# A minibinder at the edge of an ACT domain's sheet

Our starting design was a minibinder of 74 residues, modelled with a helix and a strand lying against a bacterial ACT domain-containing protein. Every structure and outcome here came from computer prediction, and none was measured at the bench.

The target: MVAKQLSIFLENKSGRLTEVTEVLAKEGVNLSALCIAENADFGILRGIVSEPDKAYKALKDNHFAVNVTDVVGISCPNIPGSLSKVLRFLSDEGVFIEYMYSFANGNTANVIIRPNDMENCIRVLTEKKVDLLAASDLYKL

The starting design: GEEREIILSDDIARIQAEALAYVARLWKEFKAKYPNSDGSVTIRLYDRKGRLLFILNFRSRGGEKTLTLARVPN

Predicted complex (target, then binder):
Amino acid sequence: MVAKQLSIFLENKSGRLTEVTEVLAKEGVNLSALCIAENADFGILRGIVSEPDKAYKALKDNHFAVNVTDVVGISCPNIPGSLSKVLRFLSDEGVFIEYMYSFANGNTANVIIRPNDMENCIRVLTEKKVDLLAASDLYKL
Amino acid sequence: GEEREIILSDDIARIQAEALAYVARLWKEFKAKYPNSDGSVTIRLYDRKGRLLFILNFRSRGGEKTLTLARVPN
């Protein structure tokens, strides 16, 4: 249920994303999902990889500012309203989402969620019978 | 939004590394194309046999740029 996500802070310099991808390739780490968000001040790369501890060490050794962050993955129908219904379940119980990102393919979407309260998040998702992804499934997407 | 398709040339063993090289290049191109404007691009990466392997979504909105990449399950 709880999976490890890499969070890599990208400096305001060209070429840092290329270096990250080269480190991952050199280490043979598979990438299941990647989200980059960037504004004028900074960028953050968020990634789900097959071997998060291996990737973390390699990125630290290559002088990236990298953290490992706990996230949860869900699967929901790729139809209007299905994700907003889940978000309402969480907000009604006082669970705030720090960020999320999603990947739709055909009839389903996989959503990665970073909540403010992981225990309460998992409790609500479980009680509402939301399809929680196993961490092992996230690593091999 | 704008849509593009790319055919990856490497075999299955190396195709992720090729795809990630495309991500880095396309991210740079997207930022150059939409430096201060809103826009979106979807790019689909296929293998040589026409199977869809990765979907990239690029978005620029309100001064923030995002990219998502997901592997398509086999």

The binder's fourth strand ran alongside a target strand, with its Lys65, Leu67, Leu69 and Arg71 making backbone hydrogen bonds to target Glu38, Ile36, Leu34 and Ser32, respectively. Between them, binder Thr66, Thr68 and Ala70 covered target Ala37, Cys35 and Phe103.

On the binder's first helix, Gln16 hydrogen-bonded to the backbone of target Val29 and Leu31. Binder Leu20, Ala24 and Trp27 lay over a largely hydrophobic surface, and binder Lys31 formed a salt bridge with target Glu38.

## The pairing strand and the loops

We begin with Q16E/K65G/L69F, which was predicted to impair binding. It could not be placed reliably on the target. The replacements put a negative charge by the target's backbone, a flexible glycine in the pairing strand and a ring where leucine had met target Leu34. Any of these could have contributed.

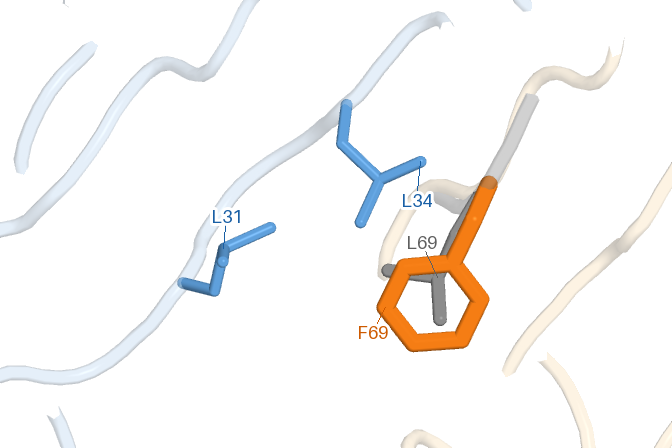
L69F, with the old side chain in gray, the new one in orange, and target Leu31 and Leu34 in blue. In every panel, a dashed line is a polar contact in that particular model; the text follows the consensus of the predictions, so the two can differ.

E64S/L69E/V72T was a far poorer predicted binder than the start, again with no dependable pose. Binder Glu64 and Val72 had only grazed the target, so suspicion falls on position 69, where a carboxylate would be costly to bury against target Leu34.

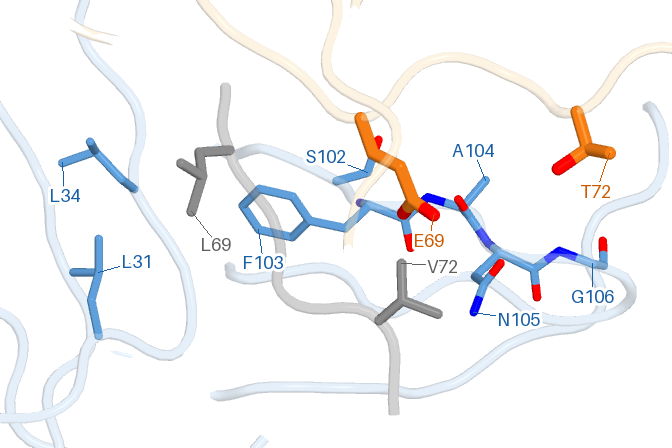
L69E and V72T, overlaid on the earlier pose, near target Leu31, Leu34, Phe103 and Asn105.

D47N was predicted to improve binding, and it became the best design so far. This binder loop position had no lasting contact with the target, with or without its charge. Elsewhere, the side chain of binder Leu69 now leaned on target Leu31 instead of Leu34, but the contacts offer no clear reason for the gain.

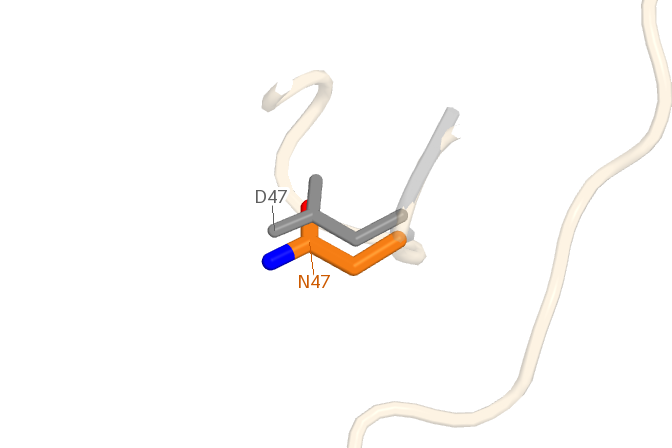
D47N, with no target residue near enough to draw.

With G62R added, predicted binding was essentially unchanged, and the replacement was not kept. Neither glycine nor arginine in this binder loop engaged the target steadily.

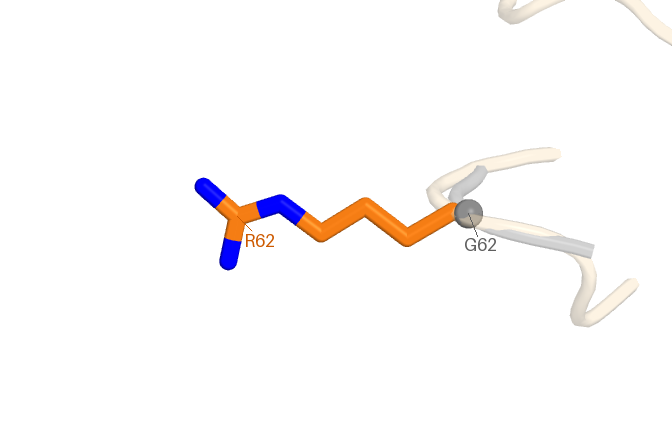
G62R, with no target residue within drawing range.

## The helix face and the strand beside it

L20F/K65R/L69I was predicted to impair binding severely, and its placement was uncertain. Binder Leu20 and Leu69 had both rested against target Leu31. A larger ring and a β-branched side chain may have fitted that shared space badly, though their effects cannot be separated from that of binder Arg65.

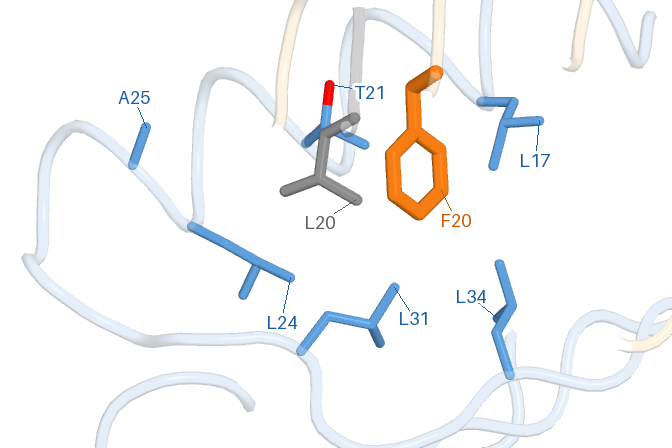
L20F among target Leu17, Thr21, Leu24, Ala25, Leu31 and Leu34.

For K65P/R71T/P73S, predicted binding was greatly reduced, and no convincing complex emerged. Proline lacks an amide hydrogen and distorts strands, so it plausibly disrupted the pairing with target Glu38. The other replacements also altered contact sites, since binder Arg71 had paired with target Ser32 and binder Pro73 had touched target Asn105.

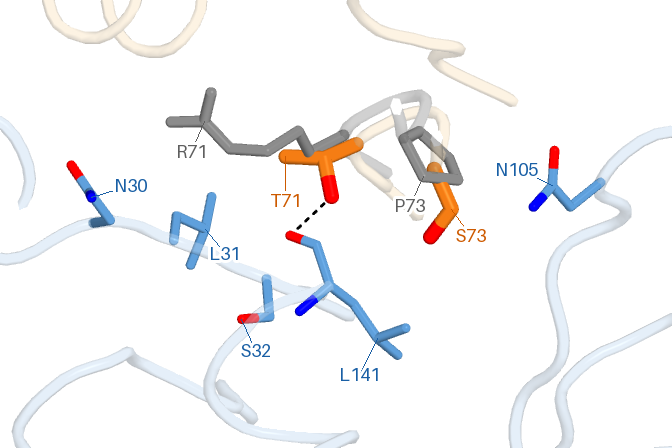
R71T and P73S near target Asn30, Ser32, Asn105 and Leu141.

V23F alone gave a much poorer predicted binder. The binder's valine had brushed target Ile36, whereas the phenylalanine brushed target Leu17. Such faint contacts hardly explain the loss, although the ring may have been too bulky for the helix to settle properly.

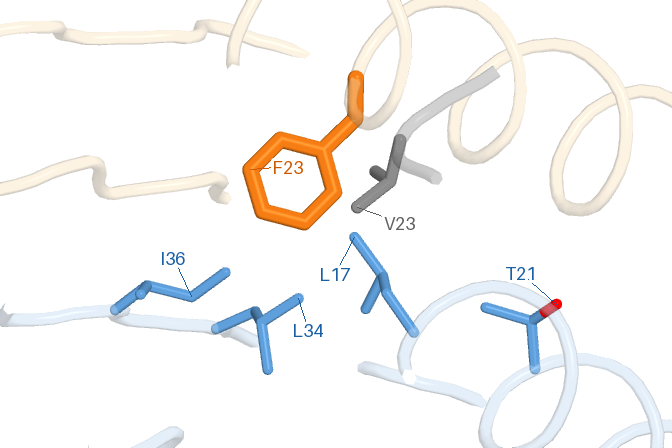
V23F with target Leu17, Thr21, Leu34 and Ile36.

L20A/A24G/T68Q sharply reduced predicted binding. Binder Gln68 still covered target Cys35 and Phe103, as threonine had. On the binder's helix, however, Ala20 no longer reached target Leu31, Gly24 only skimmed target Thr18, and Trp27 lost target Leu17 and Ile36. Despite new contacts from binder Val23 and Leu69, the likeliest reading is that the helix had given up too much hydrophobic surface, with glycine perhaps loosening it too.

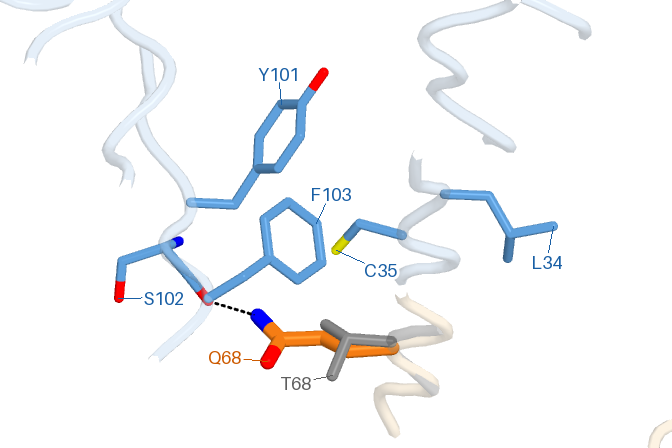
T68Q beside target Leu34, Cys35, Tyr101, Ser102 and Phe103.

## Along the target strand, from Ser32 to Glu38

F58L/L69A was a better predicted binder, and both replacements joined D47N in the best design so far. Binder Ala69 kept the backbone bond to target Leu34, and its side chain now met that residue rather than target Leu31. Binder Val23 also reached target Leu34, while binder Gln16 lost its bond to target Val29 and its packing against target Leu31. Position 58, on the binder's third strand, had no steady target contact before or after. This mutant alone could not tell us which replacement mattered.

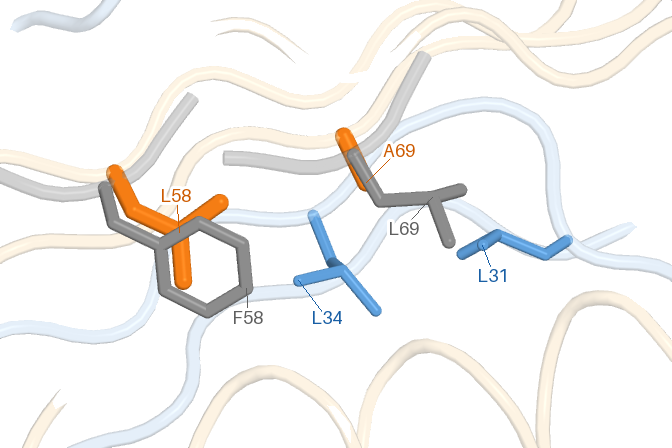
L69A and F58L, shown with target Leu31 and Leu34.

R71Y was predicted to impair binding. Like the binder's arginine, tyrosine paired with target Ser32 and lay against it and target Leu141, so the contacts leave the result unexplained. One possibility is that a positive charge suits the neighbourhood of Leu141, where the modelled target chain ends.

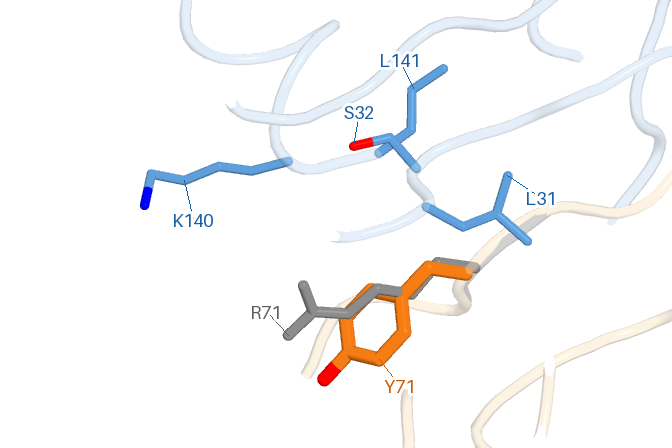
R71Y next to target Leu31, Ser32, Lys140 and Leu141.

L52V/R71Y was also a poorer predicted binder than the best design so far. Binder position 52 lost a fleeting touch with target Asn105, and binder Tyr71 kept its backbone bond to target Ser32 but no longer nestled against it. The tyrosine alone may account for this loss.

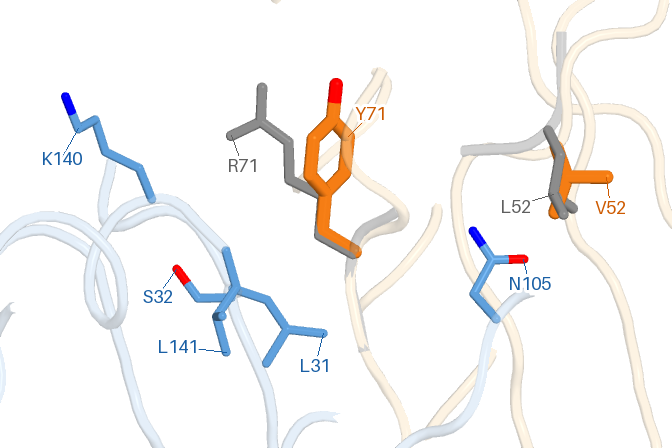
R71Y and L52V with target Ser32, Asn105, Lys140 and Leu141.

A69L left predicted binding about the same, so alanine stayed. The restored leucine retained the backbone bond to target Leu34 without the side-chain contact. Binder Gln16 recovered its earlier contacts and binder Arg71 bonded to target Asn30, while binder Val23 and Ala24 lost contacts. Because undoing L69A made so little difference, the earlier gain probably came from F58L, perhaps through the binder's own packing.

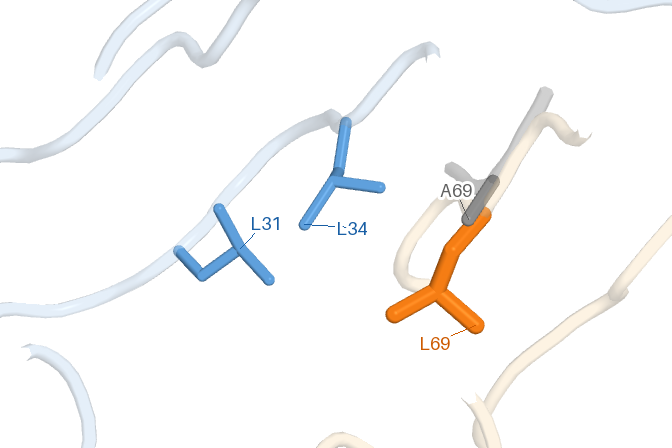
A69L facing target Leu31 and Leu34.

With K65N, predicted binding was reduced. The backbone bond to target Glu38 survived, so the contacts give no direct explanation. The binder's lysine may have offered a longer-range attraction to that glutamate. Arginine, which would preserve the charge, had been tried only alongside other replacements and cannot settle the question.

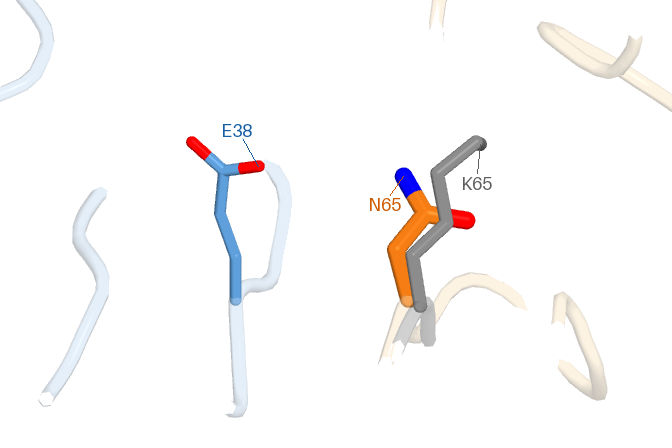
K65N beside target Glu38.

## Around target Asn30 and Leu31

Q16N/L56M/A69L was predicted to improve binding, and all three replacements were carried forward. Binder Asn16 kept glutamine's bond to the backbone of target Leu31 and added a hydrogen bond to target Asn30. Binder Ala17 now met target Ala25 and binder Leu69 rested on target Leu31, although binder Val23 and Ala24 lost target Leu34 and Leu17, respectively.

The shorter amide may have let this end of the helix sit closer. A69L had been neutral by itself, but we cannot divide the credit between Q16N and L56M, even though binder position 56 made no steady target contact.

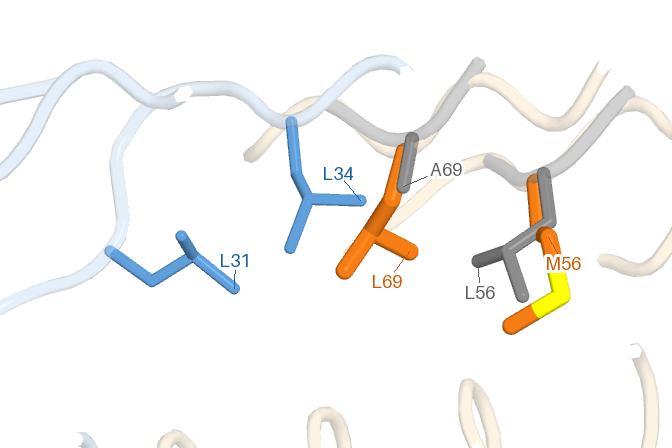
A69L and L56M, drawn with target Leu31 and Leu34.

L20Y/L67H/R71I was a far poorer predicted binder, with no trustworthy placement. Binder Leu20 had sat among target Thr21, Leu24, Ala25 and Leu31, and binder Leu67 against target Ile36. Rings bearing polar groups probably suited neither site, and the loss of binder Arg71 may have added to the cost.

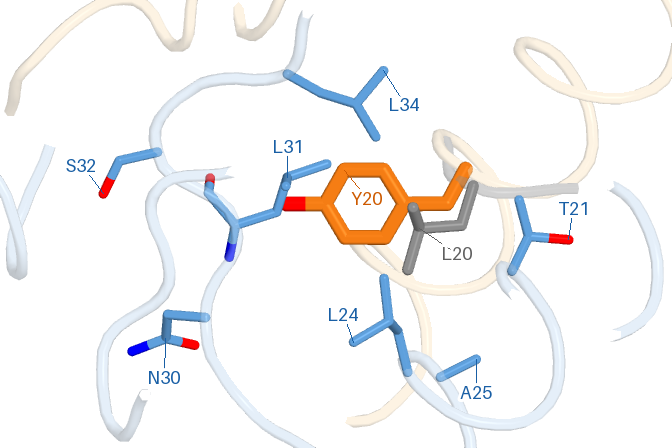
L20Y, overlaid on the earlier pose, among target Thr21, Leu24, Ala25 and Leu31.

N16R/G63K reduced predicted binding. Binder Arg16 still bonded to target Asn30 but lost the backbone of target Leu31, and the binder's helix gave up contact between Ala17 and target Ala25 and between Leu20 and target Leu24. Binder position 63 stayed at the fringe of the interface, which points to the long arginine as the likelier cause.

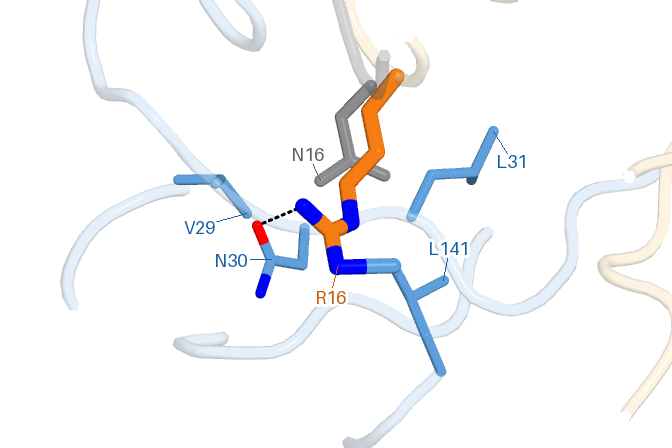
N16R near target Val29, Asn30, Leu31 and Leu141.

N16S/E18L/L69N was predicted to impair binding greatly, and its pose was unresolved. Binder Glu18 had made no steady target contact. Serine may have been too short to keep the bonds of binder Asn16, while asparagine at binder position 69 would have put a polar amide against hydrophobic target Leu31.

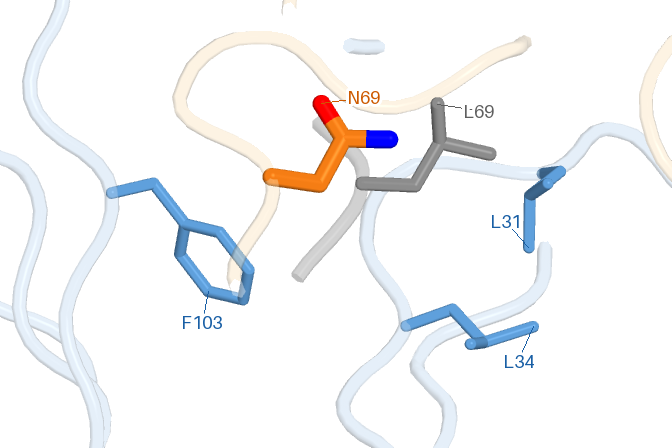
L69N, overlaid on the earlier pose, with target Leu31, Leu34 and Phe103.

L69F on its own made a much poorer predicted binder. The ring touched both target Leu31 and Leu34, the backbone pairing held, and binder Ala24 and Ala70 gained contacts. Yet binder Asn16 lost its bond to target Leu31, and binder Ala17 and Leu20 lost target Ala25 and Leu24, respectively. Extra bulk on the strand seems to have wedged part of the helix away.

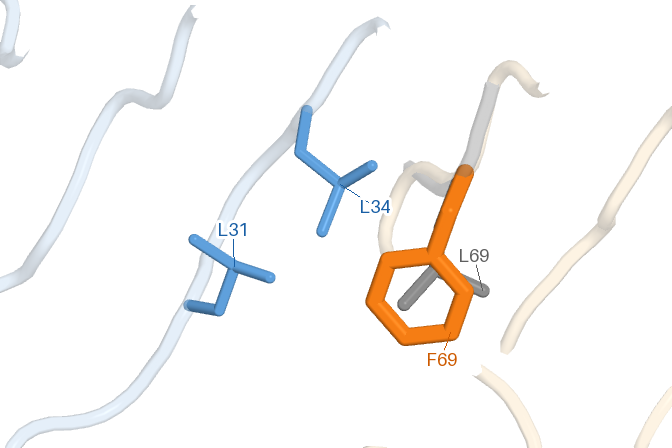
L69F against target Leu31 and Leu34.

## The interface as a whole

The best design overall was Q16N/D47N/L56M/F58L, a far better predicted binder than the start, with a confidently modelled interface. Among its replacements, only Asn16 contacted the target steadily.

Its sequence: GEEREIILSDDIARINAEALAYVARLWKEFKAKYPNSDGSVTIRLYNRKGRLLFIMNLRSRGGEKTLTLARVPN

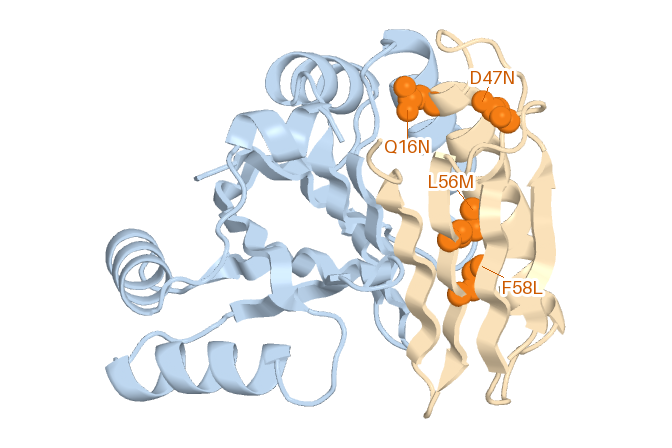
The final complex, with the target in pale blue, the binder in pale orange and the side chains that differ from the start as orange spheres.

So what does this target want? The predictions favor a binder strand whose positions 65, 67, 69 and 71 pair with the target's backbone from Glu38 to Ser32. On that strand they favor lysine at 65 and arginine at 71, with leucine retained at 67 and either leucine or alanine at 69. Small binder residues in between cover target Cys35, Ala37 and Phe103.

On the binder's helix, the favored design has a short amide at 16 for target Asn30 and Leu31, leucine at 20, and compact side chains at 17, 23 and 24. Binder Trp27 and Lys31 complete the interface around target Ile36 and Glu38, though neither was varied. Positions away from the interface deserve attention too.

The predictions argue against phenylalanine at binder positions 23 and 69, tyrosine at 71 and asparagine at 65. Less directly, from combined replacements, they also disfavor glycine or proline in the pairing strand, polar side chains at 67 or 69, a charged residue at 16, and either shrinking or enlarging the leucine at 20.